The target is a DUF1902 domain-containing protein from Alphaproteobacteria, possibly a single domain of it. The site is a helical surface together with the loop leading into it and the nearby N-terminus. The binder is an antibody Fv, numbered sequentially along each chain. Every structure and binding effect here is a computed prediction, not a measurement.

Target sequence: MTYEVQQFTICDGWVNTWTVHHEDGSSAPETFPTEEEALAALAEFLSEIEEEIAAGQRDEDEGYTSDEFRIAKAGAP

Starting binder: VH: QVQLVQSGAEVKKPGSSVKVSCKASGYNLKSDIIHWVRQAPGQGLEWIGYILLILDKTEYNQKFKDKATITADESTNTAYMELSSLRSEDTAVYYCARYTLTPWYWGQGTLVTVSS VL: DIQMTQSPSTLSASVGDRVTITCSASSSIYEVHWYQQKPGKAPKLLIYTTSNLESGVPARFSGSGSGTEFTLTISSLQPDDFATYYCHQTDETPTTFGQGTKVEVK

Predicted complex (target, then binder):
């Protein structure tokens, strides 16, 4: 059983928008073996965005809010 | 050097409340998962819940959802757990622990004793 | 919810013994973590992600397993190893611990 970070989209609802790119040129949705790892990955992502905004490297309107995301078992609607 | 330092032991009467603190040093706890775990005398470990400030998220073990309230203060880099309506069976050592990507790092524990 | 069941609950052993502690999960999980706890102390991590030895932990400790069955092994028990051991799953909430295995002097 794997877990993923899902983002809410208007057209498709909750979908995994995170992608792993492989050396052979293929790509796949990013997944995590445990819920805790997925949760920590989301926290790290949001922390990096906050740091970029605080440093002036990203506009505040290009940020994200936590309610746009959820942790789900991979492939769940 | 990363440390979690918890507040000192408490002796409380039944029906009262207690607030245990867990202060992080050496890093900012905003993006850490901060767990709370209890251990009654001679017993095993029970997970109470966690807080993750950057997500504005708390999650509780259903057993403790009406007993424990977990909060945190980013400005003091401190997590808190408040226990309400204390009873003698709430006597335990209460631990905080952090997770980011690697195994849990534990505070030293806070003994809460509930007696008349 | 995922239950973690340790076996045995208590183990009497002598210095030099090989000790094996088993942890069974009620459903398949990716990994377990193992902790040692001595009276009056917080749990100390020994093994994370099933088989990785935490820094500073003696090489006589090892972990293995997959699915629903996981083991902690102490190859040659030392006096410092008399303690209680817990397995721990973090696959999903509520995160759960085994009930503990007390390793005591025979």
């Amino acid at each position: 059983m794997t877990y993923e970070v899902q983002q809410f989209t208007i057209c498709d609802g909750w979908v995994n928008t995170w992608t792993v790119h492989h050396e052979d040129g293929s790509s796949a949705p990013e997944t995590f073996p445990t819920e805790e790892e997925a949760l920590a990955a989301l926290a790290e992502f949001l922390s990096e965005i906050e740091e970029e905004i605080a440093a002036g490297q990203r506009d505040e309107d290009e940020g994200y809010t936590s309610d746009e995301f959820r942790i789900a078992k991979a492939g769940a609607p | 050097q990363v440390q979690l330092v918890q507040s000192g032991a408490e002796v409380k009467k039944p029906g009262s409340s207690v607030k245990v603190s867990c202060k992080a040093s050496g890093y900012n706890l905003k993006s850490d998962i901060i767990h709370w775990v209890r251990q009654a005398p001679g017993q095993g470990l029970e997970w109470i819940g966690y807080i993750l400030l950057i997500l504005d998220k708390t999650e509780y073990n259903q057993k403790f959802k009406d007993k424990a309230t977990i909060t945190a203060d980013e400005s003091t880099n401190t997590a808190y757990m408040e226990l309400s309506s204390l009873r003698s069976e709430d006597t335990a050592v209460y631990y905080c622990a952090r997770y980011t990507l690697t195994p849990w790092y534990w505070g030293q524990g806070t003994l809460v004793t509930v007696s008349s | 919810d995922i239950q973690m069941t340790q076996s045995p609950s208590t183990l009497s052993a002598s210095v030099g013994d090989r000790v094996t502690i088993t942890c069974s999960a009620s459903s398949s999980i990716y990994e377990v973590h193992w902790y040692q706890q001595k009276p009056g102390k917080a749990p100390k991590l020994l093994i994370y992600t099933t088989s990785n030895l935490e820094s500073g932990v003696p090489a006589r400790f090892s972990g293995s397993g997959s699915g629903t069955e996981f083991t902690l092994t102490i190859s040659s028990l030392q006096p410092d190893d008399f303690a209680t051991y817990y397995c721990h799953q973090t696959d999903e909430t509520p995160t759960t611990f085994g009930q503990g295995t007390k390793v005591e002097v025979k």

Each variant is made from, and compared with, the baseline: the best design so far, initially the starting binder.

Problem: Is the heavy-chain L55P variant predicted to bind more tightly or more loosely than the baseline?

Solution: Much more loosely, so it is dropped. In CDR-H2, Leu55 rests against the target's Leu39, Leu42, Leu46 and Ser66, and its backbone hydrogen-bonds to Ser66. The variant cannot be placed reliably. Proline probably both underfills this hydrophobic patch and distorts the loop.

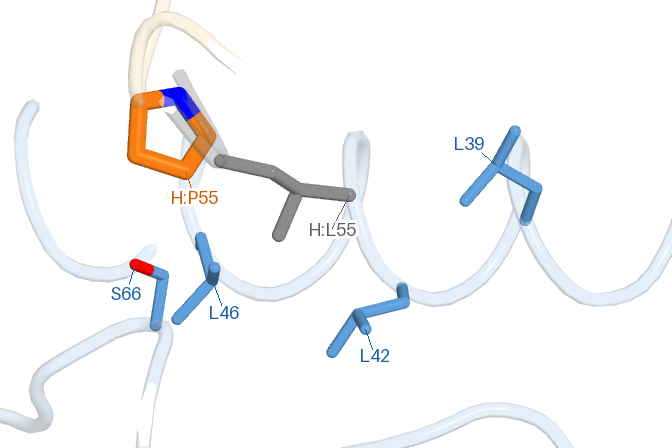
Heavy-chain L55P overlaid on the baseline pose by target Leu39, Leu42, Leu46 and Ser66, with the old side chain gray, the new one orange and target residues blue. Only one of the repeated predictions is pictured each time, with dashes for its possible hydrogen bonds; the discussion ignores those that don't recur across predictions.

Problem: Does light-chain T93R improve predicted binding?

Solution: No, it is about the same, and Thr93 stays. Arginine keeps this CDR-L3 position's backbone hydrogen bond to the target's Glu35, and adds packing and a salt bridge with it. Heavy-chain Glu59 no longer lies near that like-charged residue, while heavy-chain Lys57 loses target Leu39. The salt bridge may gain little because both charges are already well solvated by water.

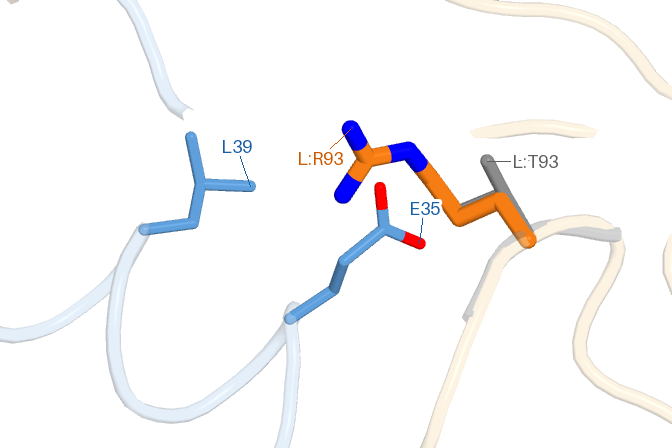
Light-chain T93R with target Glu35 and Leu39.

Problem: Which direction does predicted binding move with light-chain Y30N?

Solution: Upward, and this variant becomes the baseline. Tyr30 in CDR-L1 lies against the target's Pro33 and Thr34. Asparagine still touches Pro33 and adds hydrogen bonds to the backbone of Met1 and Pro33, while light-chain Asp91 picks up Thr34. A small amide seems to suit this exposed backbone better than a ring does.

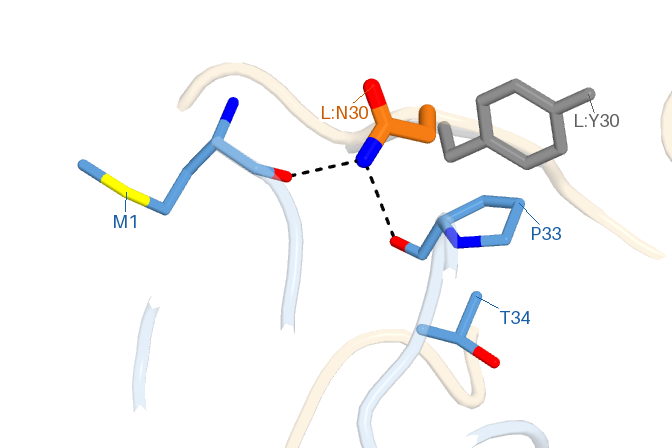
Light-chain Y30N with target Met1, Pro33 and Thr34.

Problem: Should light-chain E92R tighten or loosen modelled binding?

Solution: It loosens it greatly and is discarded. Glu92 in CDR-L3 hydrogen-bonds to the target's Tyr3, and with arginine no dependable binding arrangement emerges. A carboxylate readily accepts a bond from a tyrosine hydroxyl, whereas arginine is a bulkier donor, which may explain the loss.

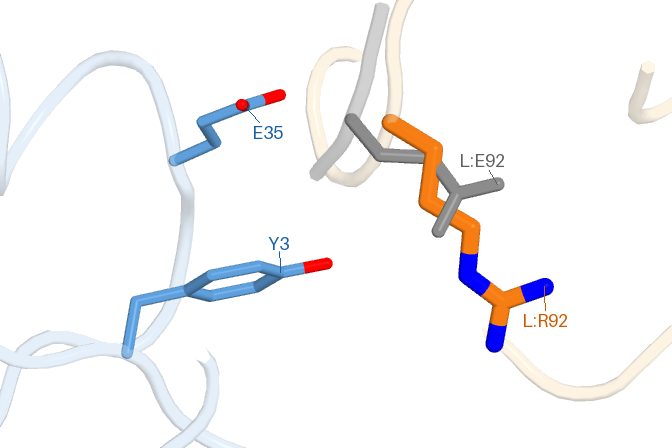
Light-chain E92R overlaid on the baseline pose, with target Tyr3 and Glu35.

Problem: Is binding predicted to be better with heavy-chain L52E and Y99T plus light-chain T90G?

Solution: No, far worse, and the baseline stands. Of the original residues, Leu52 in CDR-H2 touches the target's Leu39 and Ala43, Tyr99 in CDR-H3 covers Glu36 and Ala40, and Thr90 in CDR-L3 meets Glu36. The variant has no trustworthy pose. Placing a charge on nonpolar surface while shrinking two contacting side chains is plausibly costly, but no single mutation can be blamed.

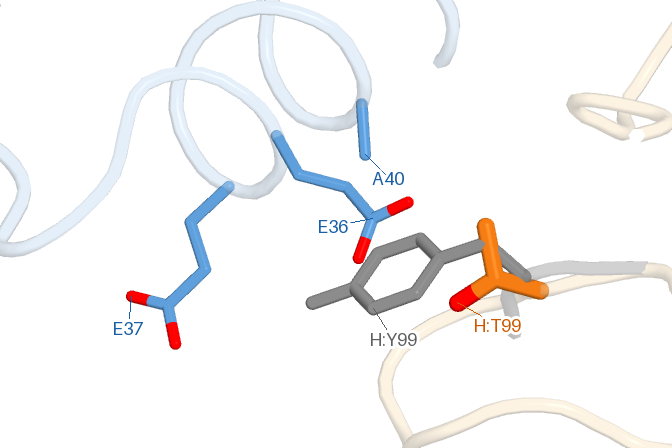
Heavy-chain Y99T overlaid on the baseline pose, with target Glu36, Glu37 and Ala40.

Problem: Which way does light-chain T93M shift predicted binding?

Solution: Upward, so Met93 is carried forward. Methionine gives up threonine's side-chain hydrogen bond to the target's Glu35, keeps the backbone one, and lies along both Glu35 and Glu36. Heavy-chain Leu55 loses target Leu39. Arginine touched only Glu35 and brought no gain, so the benefit may come from an uncharged chain covering the carbon stems of both glutamates.

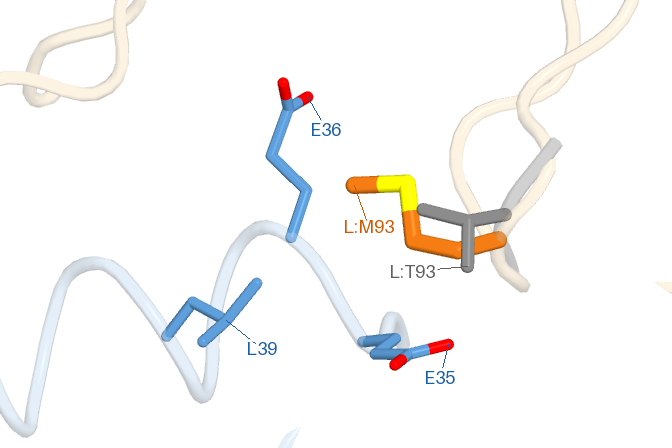
Light-chain T93M with target Glu35, Glu36 and Leu39.

Problem: Is the light-chain T90N variant expected to hold the target more tightly or more loosely?

Solution: More loosely, and Thr90 stays. Asparagine keeps the contact with the target's Glu36 and adds a hydrogen bond, and heavy-chain Ile33 also reaches Glu36. However, heavy-chain Trp104 stops packing against Glu36, heavy-chain Lys57 loses Leu39, and light-chain Asn30 no longer rests on Pro33. The new bond apparently does not repay the disturbance around it.

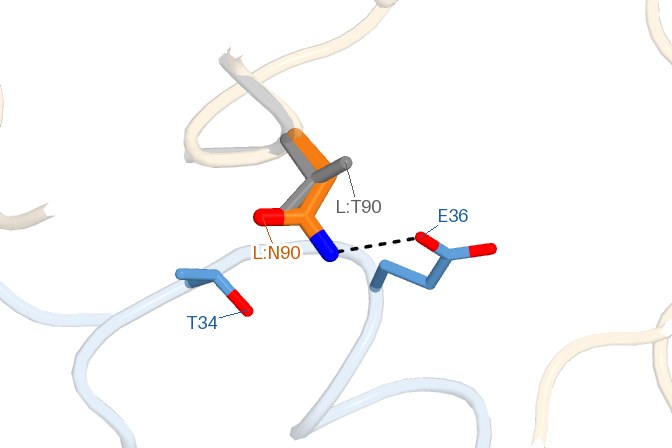
Light-chain T90N with target Thr34 and Glu36.

Problem: Does the binder do better in the prediction with light-chain E31D?

Solution: No, worse, so Glu31 is kept. This CDR-L1 glutamate touches the target's Thr34, although it sits near the like-charged Glu37. Aspartate, one carbon shorter, makes no lasting contact, and light-chain Asn30 and Asp91 lose their packing on target Pro33 and Thr34, respectively. Reach seems to matter here.

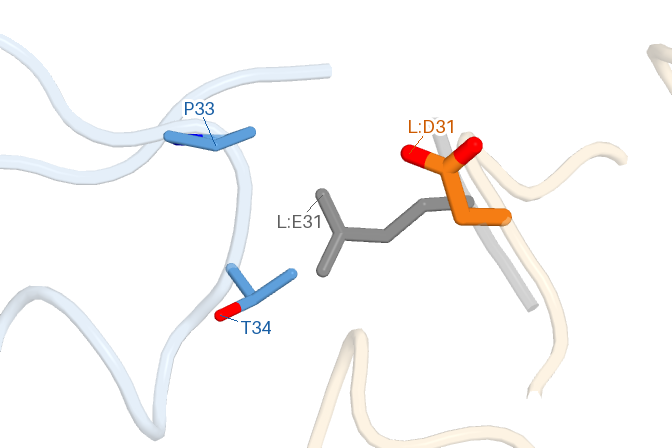
Light-chain E31D with target Pro33 and Thr34.

Problem: Where does predicted binding go with light-chain D91Q?

Solution: Upward, giving a new baseline. Both residues make backbone hydrogen bonds from CDR-L3 to the target's Tyr3 and Glu35. Glutamine trades packing on Thr34 for packing on Tyr3 and adds hydrogen bonds to the backbone of Met1 and Pro33, while heavy-chain Lys57 slips off target Leu39. The longer amide probably helps by donating bonds that aspartate cannot, and it removes a negative charge near an acidic surface.

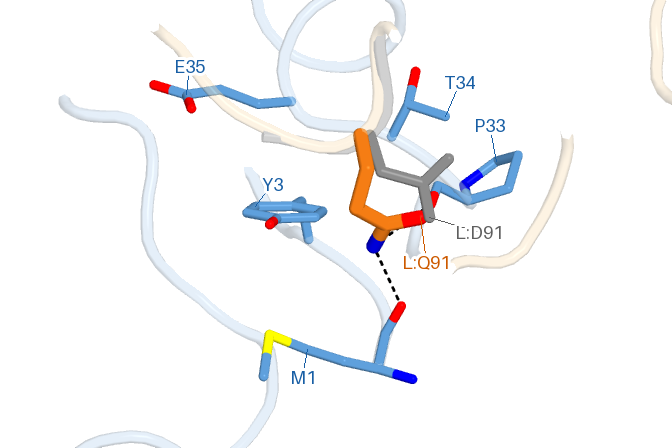
Light-chain D91Q with target Met1, Tyr3, Pro33, Thr34 and Glu35.

Problem: With heavy-chain Y50L, L52I and K57L together, is modelled binding tighter or looser?

Solution: Tighter, and all three CDR-H2 mutations are carried forward. Position 50 gives up its contact with the target's Leu39, position 52 shifts from Ala43 to Leu39, and position 57 only grazes Leu39 before and after. Heavy-chain Leu55 gains Ala43. Aliphatic side chains may settle better around this nonpolar face, but the contacts reveal little and the credit cannot be divided.

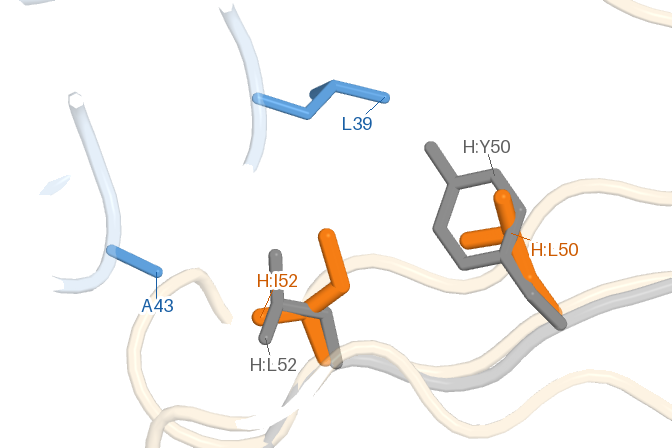
Heavy-chain L52I and Y50L with target Leu39 and Ala43.

Problem: Does predicted binding improve with heavy-chain I54S plus light-chain N30S and T90R?

Solution: No, it is far worse, and none is kept. Ile54 in CDR-H2 spans the target's Ala43, Leu46, Ser47 and Glu50, whereas serine just brushes Glu50. Ser30 loses asparagine's hydrogen bonds and packing. Arg90 forms a salt bridge with Glu36, replacing the packing and hydrogen bond that threonine makes in this baseline.

Elsewhere in the heavy chain, Leu50, Ile52 and Leu101 gain contacts, but Lys30 loses its salt bridge to target Glu50, and Leu55 loses Leu42 and its bond to Ser66. The CDR-H2 end of the interface appears to loosen, though the mutations' separate effects are unknown.

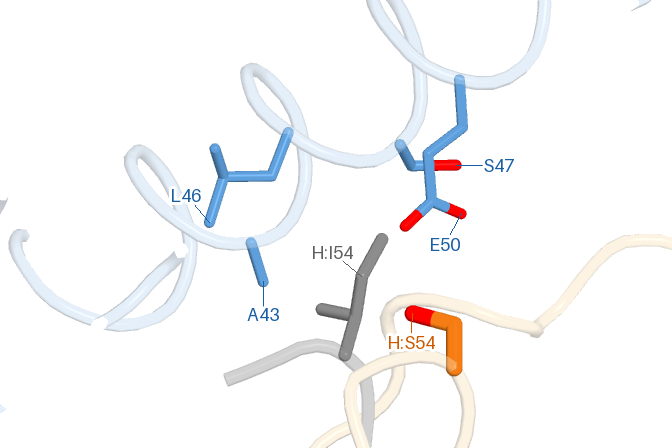
Heavy-chain I54S with target Ala43, Leu46, Ser47 and Glu50.

Problem: In which direction does heavy-chain T100S take predicted binding?

Solution: Nowhere; it stays about flat, and Thr100 remains. This CDR-H3 threonine only skims the target's Ala40. Serine makes no consistent contact, and neighboring heavy-chain Leu101 reaches Ala40 instead. The missing methyl group seems to matter little.

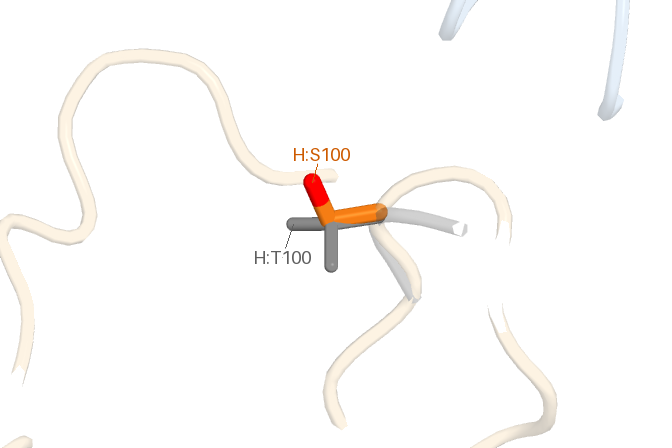
Heavy-chain T100S, with no target residue close enough to draw.

Problem: Is the heavy-chain I52Y variant predicted to be a tighter or a looser binder?

Solution: A much looser one, so Ile52 stays. Isoleucine touches the target's Leu39, while tyrosine spreads over Leu39, Ala40 and Ala43. Yet heavy-chain Ile33 loses Ala40, heavy-chain Ile54 loses Glu50, and light-chain Gln91 loses its bond to the Pro33 backbone. The ring probably crowds this spot and displaces the binder, outweighing its own extra contact.

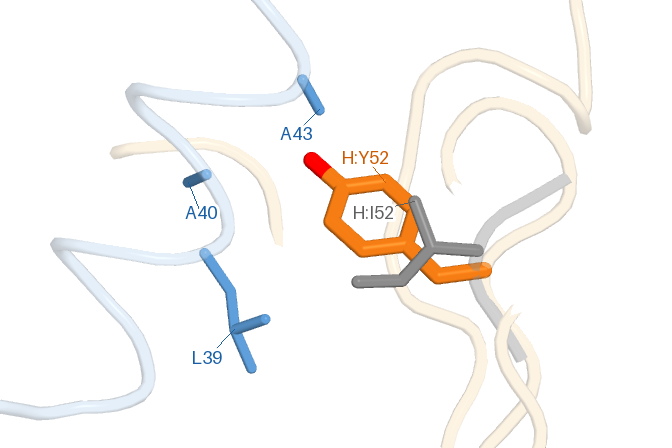
Heavy-chain I52Y with target Leu39, Ala40 and Ala43.

Problem: Does heavy-chain D56T give better predicted binding?

Solution: No, about the same, and Asp56 is retained. This CDR-H2 aspartate makes only glancing contact with the target's Ser66, and threonine makes nothing steady. The side chain likely faces mostly solvent, where its charge has little effect.

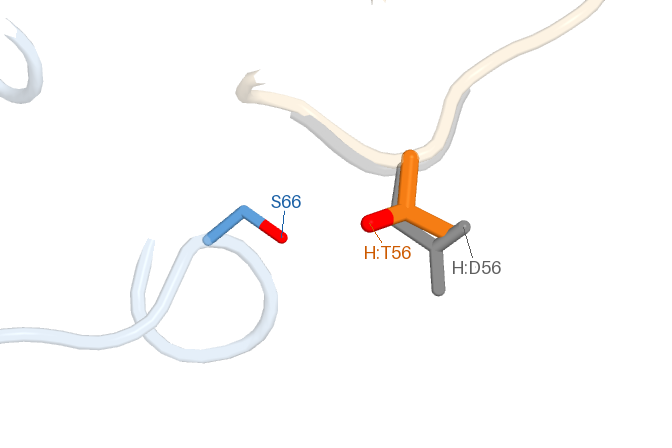
Heavy-chain D56T with target Ser66.

Problem: Which direction does modelled binding move with heavy-chain Y99V?

Solution: It stays roughly level, and Tyr99 is kept. Tyrosine covers the target's Glu36 and Ala40, while valine touches only Glu36. The ring and its Ala40 contact therefore look dispensable, which hints that shrinking this position was not by itself what sank the variant containing Y99T.

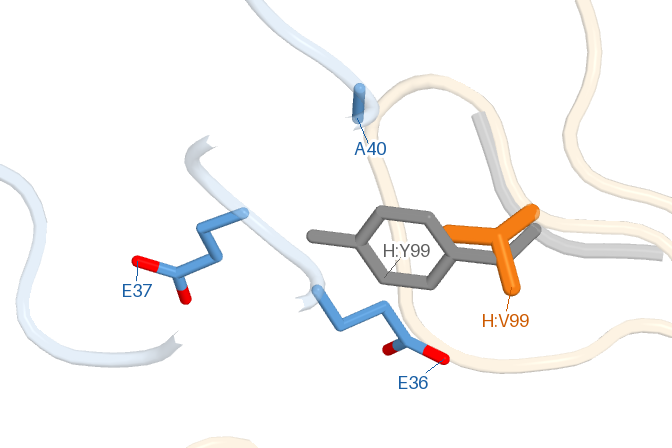
Heavy-chain Y99V with target Glu36, Glu37 and Ala40.

The best design overall carries light-chain Y30N, D91Q and T93M with heavy-chain Y50L, L52I and K57L. It is predicted to bind far better than the starting binder, with a confidently modelled interface.

Final binder: VH: QVQLVQSGAEVKKPGSSVKVSCKASGYNLKSDIIHWVRQAPGQGLEWIGLIILILDLTEYNQKFKDKATITADESTNTAYMELSSLRSEDTAVYYCARYTLTPWYWGQGTLVTVSS VL: DIQMTQSPSTLSASVGDRVTITCSASSSINEVHWYQQKPGKAPKLLIYTTSNLESGVPARFSGSGSGTEFTLTISSLQPDDFATYYCHQTQEMPTTFGQGTKVEVK

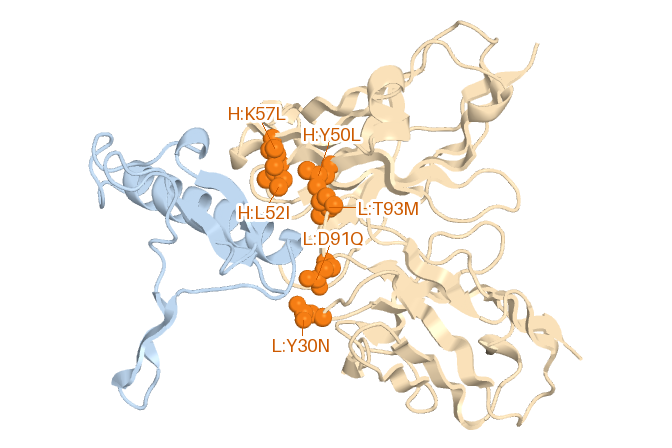
The final complex, with the target pale blue, the binder pale orange and side chains that differ from the start as orange spheres.

Against the target's nonpolar face, from Leu39 to Leu46, the predictions favor aliphatic side chains: heavy-chain Ile33, Ile52, Ile54 and Leu55. The Leu55 backbone bonds to target Ser66, and heavy-chain Lys30 pairs with target Glu50. Target Glu36 takes hydrogen bonds from heavy-chain His35 and Trp104 and light-chain Thr90.

In the light chain, the predictions favor amides at 30 and 91 for the backbone of target Met1 and Pro33, and methionine at 93 across Glu35 and Glu36. They also favor keeping glutamate at 31 to reach Thr34 and at 92 to bond with Tyr3. Heavy-chain 56, 99 and 100 tolerate the substitutions tried singly.

The predictions argue against tyrosine at heavy-chain 52, proline at heavy-chain 55, and, in the light chain, aspartate at 31, asparagine at 90 and arginine at 92. Although the site is acidic, no variant that adds an arginine improves predicted binding, and a new contact seems worth little if it unseats its neighbors.